# Mutating a minibinder against the copper chaperone CopZ

CopZ is a small bacterial chaperone that carries copper ions to partner proteins. The site considered here spans the face of its β-sheet and a short adjoining helical turn.

Target sequence: MTNKTLQLEGMTCPTCVLKIEKLLKKTKGIEESEVLYNSGRVKVGFDEETVSIDDISAAIEQLGYRVVSVK

Starting binder, 86 residues: SPEVKAEYIKTTLEFVALGLENVKDENIRADLRALRKMAEDGKDLEGIMDAADKILQKIQKAPGVKKLDELEALFQRIFALFKALQ

Co-folded model of the target and the binder:
């Protein structure tokens, strides 16, 4: 299991948390997730054989949030 | 940057103190005490940042918390210091 923290821009409303949480719960290969609204960070634990960090980032960006960095 | 780390810890403790003065919810208060212990230990800097974020989210959902804007301002200073430590 790989753990990454994504720094986002554009997470400006409380409903953004619910949208991102719902997306991450639907994404195969994500085993753990946490949305940190006040710092604009998303933490994910995932199986690299099933999903890539690039796929996760792209899905978040399709919701309208910019992924500024991955750590 | 021991100076930035010290300020990060100090500001986190200020956030905890202000939270305990203004939040009545015992579950949130327990979280604040746990964060205080983490800050006093000073070893898990990312865990401190994560805990502060989750606590502030709970405070934002609680009705009628006094000084919410000051708590949010302290949080943003904690986060700025955290970024400087990275």

The target's strands present Glu34, Leu36, Arg41 and Lys43, and its turn holds Tyr37, Asn38 and Ser39. The binder faces them with helices 3 and 4. Each mutant is made from the running best binder and compared with it. All structures and outcomes here come from comparing computed models, and none is measured.

## 1. Gln60→Arg

Gln60→Arg comes out far behind the starting design in the prediction. On binder helix 3, Gln60 hydrogen-bonds to target Asn38. With arginine the binder cannot be placed reliably, so a poor fit of the longer, charged side chain is only an inference.

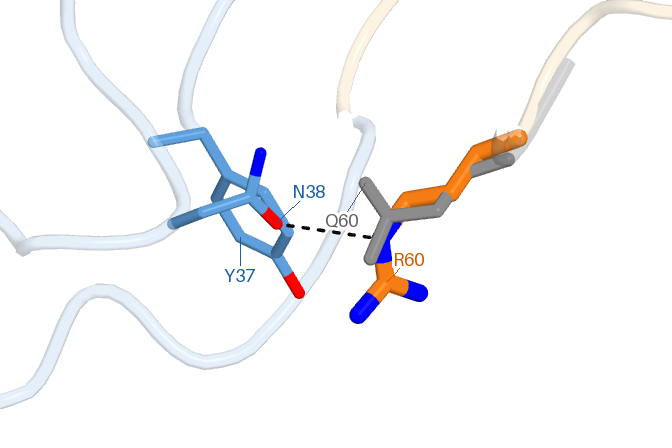
Gln60→Arg near target Tyr37 and Asn38, with the old side chain gray, the new one orange and target residues blue. Throughout, dashed lines are the polar contacts of just the one model drawn; the text counts only contacts that most of the models share.

## 2. Glu46→Arg

Glu46→Arg is predicted to destabilize the complex severely. The helix 3 glutamate forms a salt bridge with target Lys43, and the mutant has no dependable docking arrangement. Reversing the charge probably turns attraction into repulsion.

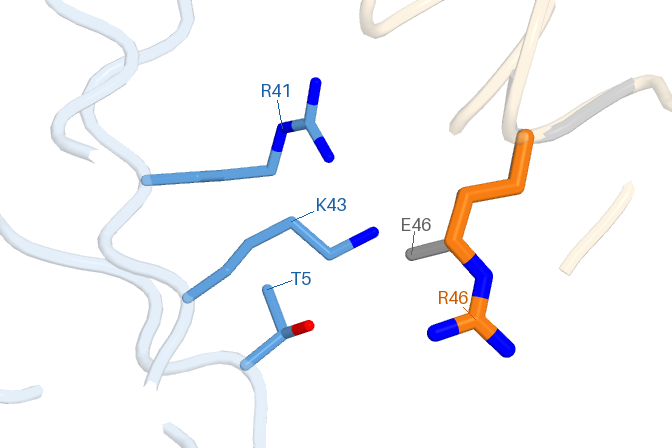
Glu46→Arg, laid onto the earlier design's pose, with target Thr5, Arg41 and Lys43.

## 3. Met49→Asp

Met49→Asp is expected to help and becomes the running best. Methionine on helix 3 only grazes target Arg41, whereas aspartate forms a salt bridge with it, a plausible source of the gain. Elsewhere, binder Phe79 gains contact with target Arg41, and binder Asp50 loses contact with target Leu36.

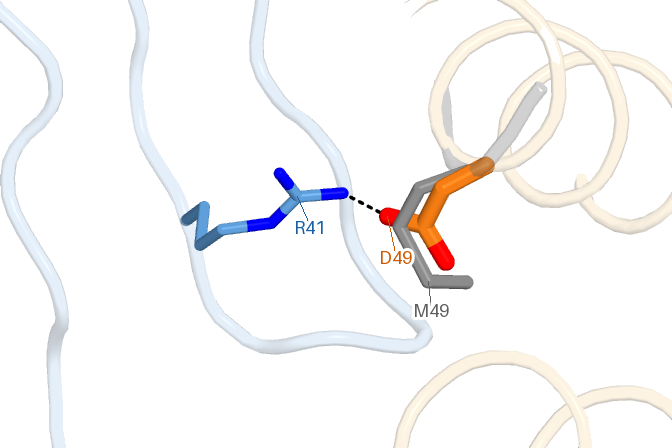
Met49→Asp beside target Arg41.

## 4. Asp53→Gln + Gln76→Arg

The prediction puts Asp53→Gln + Gln76→Arg far behind. Binder Asp53, on helix 3, hydrogen-bonds to the backbone and side chains of target Asn38 and Ser39, while Gln76, on helix 4, bonds to that Asn38 backbone. The mutant yields no trustworthy arrangement, and either mutation could be disrupting this network.

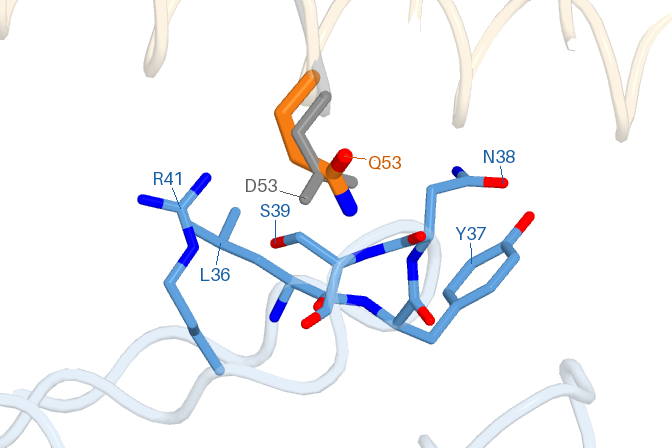
Asp53→Gln with target Leu36, Asn38 and Ser39.

## 5. Gln60→Asn + Phe79→Ser

Together, Gln60→Asn + Phe79→Ser are expected to hurt badly. Binder Gln60 lies against target Tyr37 and bonds to Asn38, and Phe79 on helix 4 covers target Ser39 and Arg41. The smaller replacements may fall short of these partners, but the mutant's placement is too uncertain to tell.

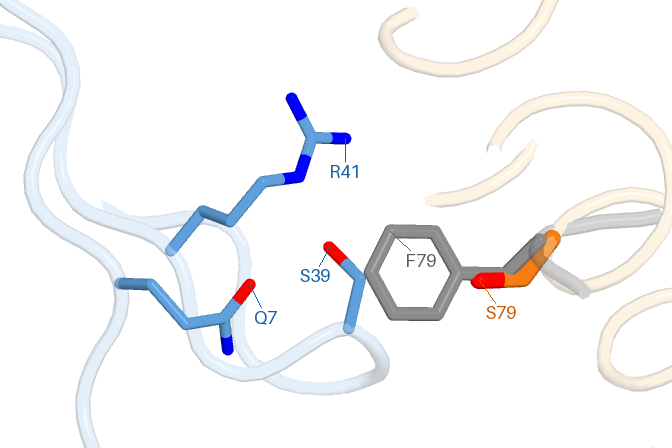
Phe79→Ser near target Gln7, Ser39 and Arg41.

## 6. Lys54→Arg + Phe79→Asn

Lys54→Arg + Phe79→Asn comes out ahead in the prediction, and both mutations are carried forward. In the preceding model, Lys54 on helix 3 rests against target Glu34 and Leu36. Arginine gives up the leucine but forms a salt bridge with Glu34. Binder Asn79 only brushes target Ser39, so aromatic packing here appears dispensable. This mutant alone cannot apportion the credit.

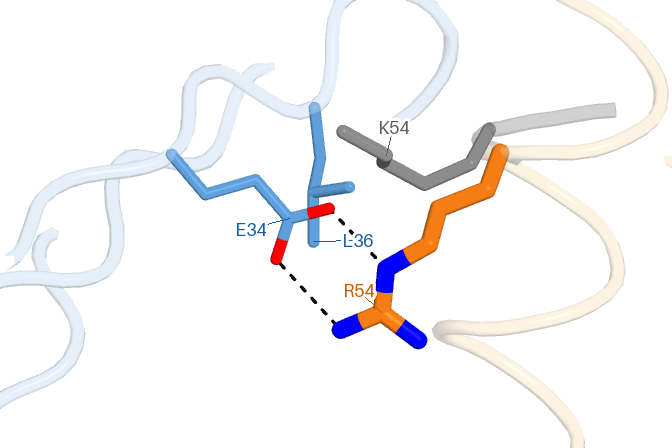
Lys54→Arg with target Glu34 and Leu36.

## 7. Glu46→Asp + Asp53→Asn

Glu46→Asp + Asp53→Asn is predicted to be strongly destabilizing. The shorter acid at binder position 46 loses its salt bridge to target Lys43. Binder Asn53 still bonds to target Ser39 but loses the bonds to the turn's backbone. Both reach and charge may matter, although their effects are not separated here.

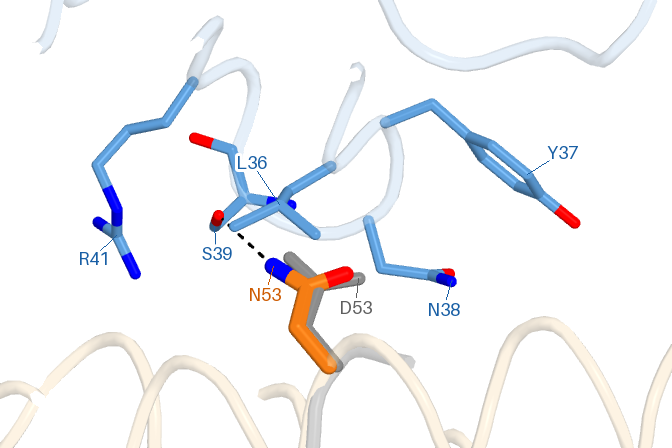
Asp53→Asn among target Leu36, Asn38 and Ser39.

## 8. Asp53→Glu

Asp53→Glu falls behind in the prediction. Glutamate keeps most of the aspartate's contacts and adds a bond to the backbone of target Tyr37 and a salt bridge with target Arg41. The contacts do not explain the loss, though the extra methylene may fit awkwardly against the turn.

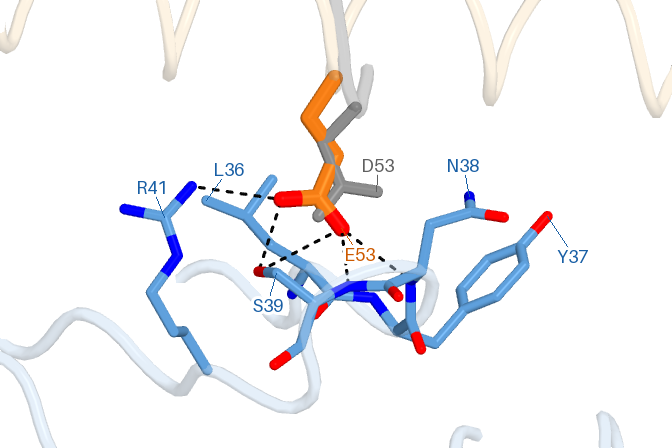
Asp53→Glu with target Tyr37, Asn38, Ser39 and Arg41.

## 9. Asp50→Gln

Asp50→Gln is expected to hurt greatly. The helix 3 aspartate forms salt bridges with target Arg41 and Lys43. Glutamine preserves the packing but offers only a hydrogen bond to Lys43, and binder Glu46 also loses its bridge to that lysine. This basic patch seems to need a negative partner.

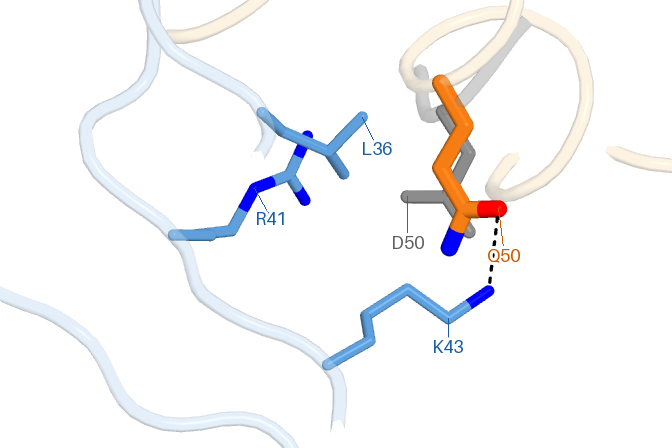
Asp50→Gln facing target Leu36, Arg41 and Lys43.

## 10. Arg54→Lys + Gln76→Lys

With Arg54→Lys + Gln76→Lys, the complex is predicted to be less stable. Binder Lys54 retains the salt bridge to target Glu34 and adds contact with Leu36. Binder Lys76 loses glutamine's bond to the target Asn38 backbone and finds no lasting partner. Either mutation may contribute.

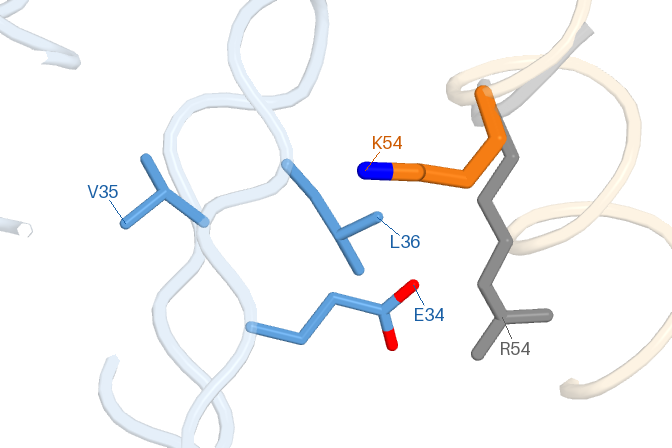
Arg54→Lys near target Glu34, Val35 and Leu36.

## 11. Gln57→Val

Gln57→Val comes out behind in the prediction. The helix 3 glutamine bonds to the backbone of target Val35 and leans on Tyr37, while valine only skims this stretch. Its side chain cannot hydrogen-bond and its β-branching suits helices poorly, either of which could explain the cost.

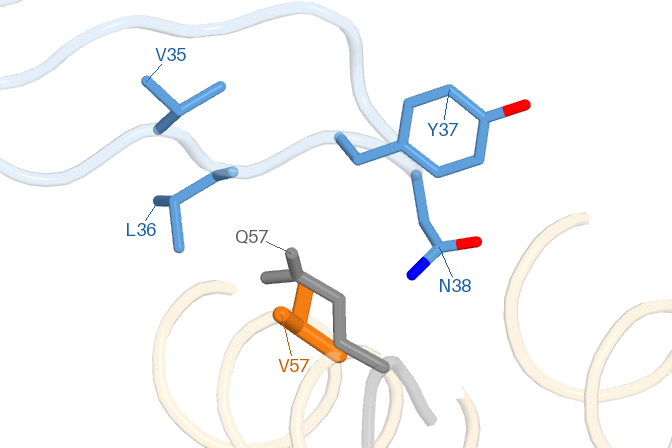
Gln57→Val beside target Val35, Tyr37 and Asn38.

## 12. Asp49→Met

Asp49→Met is predicted to stabilize the complex, so the original residue returns to the running best. The salt bridge to target Arg41 gives way to a glancing contact, while binder Asn79 settles against target Ser39. The contacts do not readily explain this reversal of mutant 3. Binder positions 54 and 79 have changed since then, so the preference may depend on context.

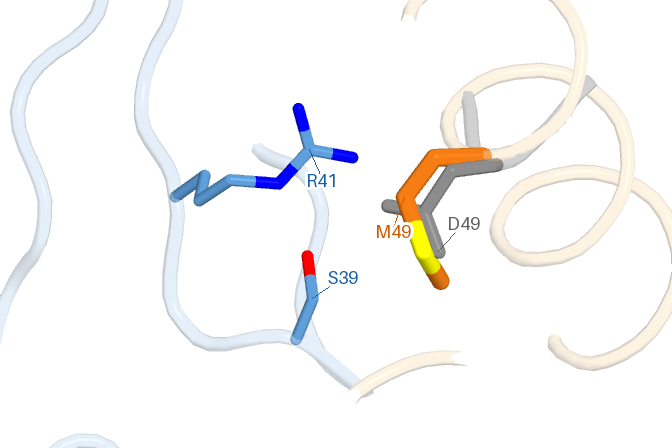
Asp49→Met with target Ser39 and Arg41.

## 13. Phe75→Asn

Phe75→Asn is expected to hurt. The phenyl ring on helix 4 lies across target Asn38 and Ser39, whereas asparagine hardly reaches Asn38. New hydrogen bonds from binder Asp53, Gln57 and Asn79 apparently fail to make up for the lost packing.

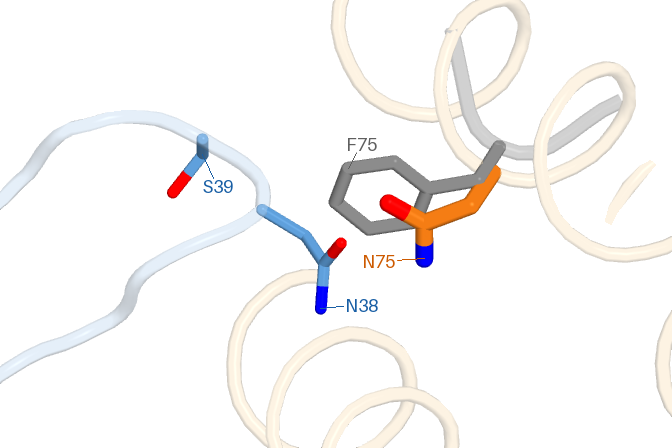
Phe75→Asn next to target Asn38 and Ser39.

## 14. Leu56→Gln + Phe82→Gln

Leu56→Gln + Phe82→Gln lands far behind in the prediction. On helix 3, leucine's packing against target Asn38 dwindles to a light touch, and on helix 4, phenylalanine's faint contact with target Arg41 disappears. Binder Phe75 also loses contact with target Ser39. The polar replacements may disturb packing between the binder's helices as well as at the interface.

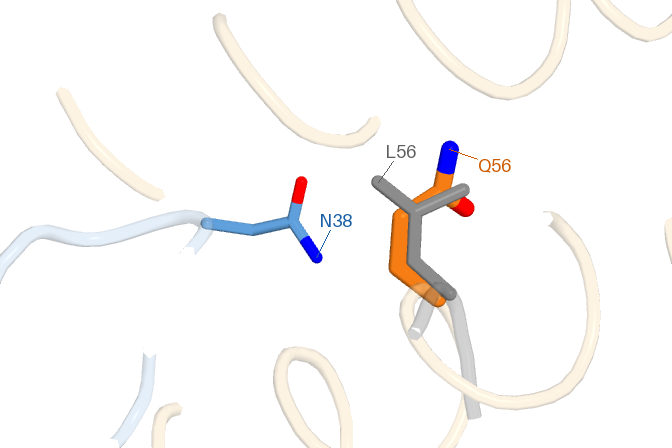
Leu56→Gln beside target Asn38.

## 15. Phe75→Trp

A large destabilization is predicted for Phe75→Trp. Tryptophan still covers target Asn38 and Ser39, but binder Asp53 and Asn79 lose their respective packing against those residues. The bigger ring probably crowds its neighbors away from the turn.

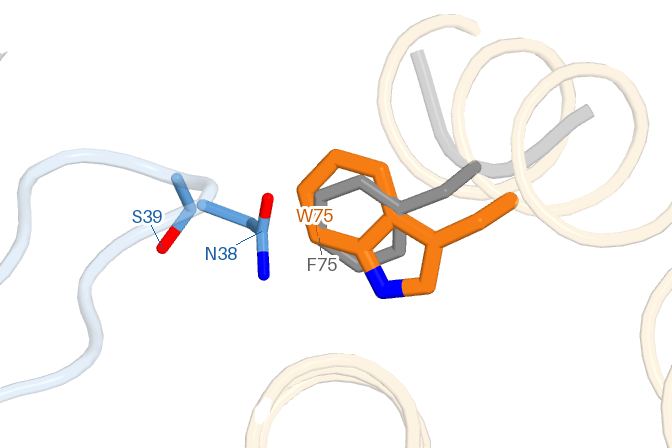
Phe75→Trp with target Asn38 and Ser39.

## 16. Gln57→Asn

Gln57→Asn comes out ahead in the prediction and joins the running best. Glutamine at this stage bonds to the backbone of target Tyr37, while asparagine makes only fleeting contact with Tyr37 and Asn38. The binder's terminal Gln86 gains contact with target Lys71. Local contacts do not account for the gain, though a shorter polar residue may let the binder seat differently.

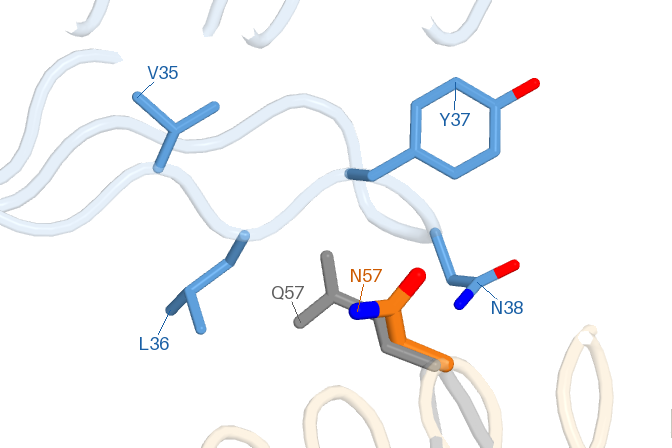
Gln57→Asn near target Val35, Tyr37 and Asn38.

## 17. Arg54→Lys

On its own, Arg54→Lys is expected to hurt. Lysine keeps the salt bridge to target Glu34 and adds contact with Leu36. However, binder Glu46 loses a hydrogen bond to target Thr5, and binder Asp50 and Gln86 lose packing against target Lys43 and Lys71. Arginine's longer reach and broad guanidinium group may hold the whole interface in better register.

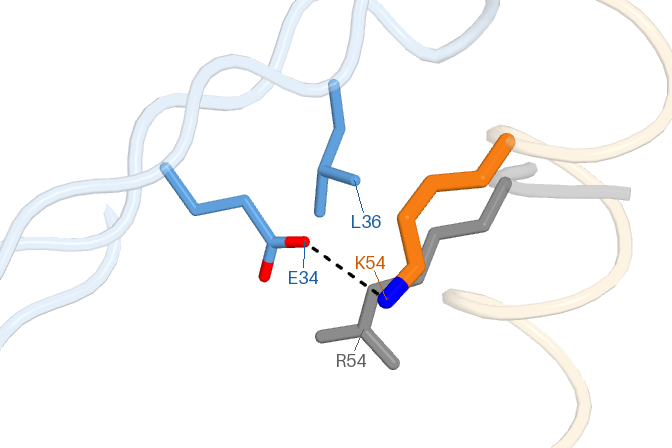
Arg54→Lys beside target Glu34 and Leu36.

## 18. Arg54→Trp

Arg54→Trp trails far behind in the prediction. The salt bridge to target Glu34 is gone, and the indole scarcely meets that residue. A bulky neutral ring seems a poor partner for this acid.

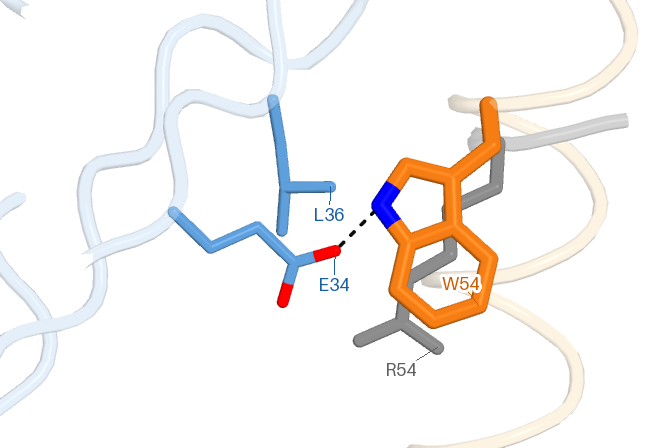
Arg54→Trp facing target Glu34 and Leu36.

## The overall best design

Mutant 16 is the overall best and comes out far ahead of the start in the prediction. It carries Lys54→Arg + Gln57→Asn + Phe79→Asn.

Final sequence: SPEVKAEYIKTTLEFVALGLENVKDENIRADLRALRKMAEDGKDLEGIMDAADRILNKIQKAPGVKKLDELEALFQRINALFKALQ

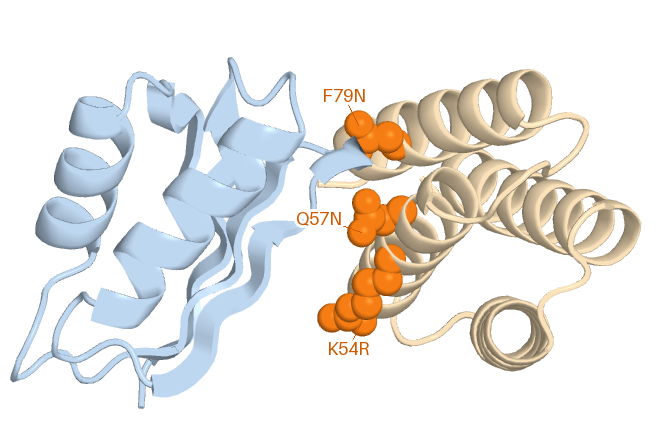
The whole final complex, with the target pale blue, the binder pale orange and side chains that differ from the start as orange spheres.

## What CopZ wants from a binder

The predictions favor matched charges along binder helix 3: Glu46 and Asp50 opposite target Arg41 and Lys43, and arginine, in preference to lysine, at position 54 opposite target Glu34.

At the target's Asn38–Ser39 turn, they favor a close fit. Binder Asp53 supplies hydrogen bonds to the turn's backbone, Gln60 bonds to its asparagine, and Leu56 and Phe75 provide nonpolar packing. Evidence for keeping binder Leu56 and Gln76 comes only from paired mutations. Asparagine is preferred at binder position 57 and accommodated at 79, while position 49 shows no fixed preference.

The models argue against reversing or neutralizing the binder's interface acids, lengthening Asp53, making Phe75 either small and polar or bulkier, and introducing tryptophan at 54, valine at 57 or arginine at 60. Side chains of suitable length and charge tend to fare better than those that simply add contacts.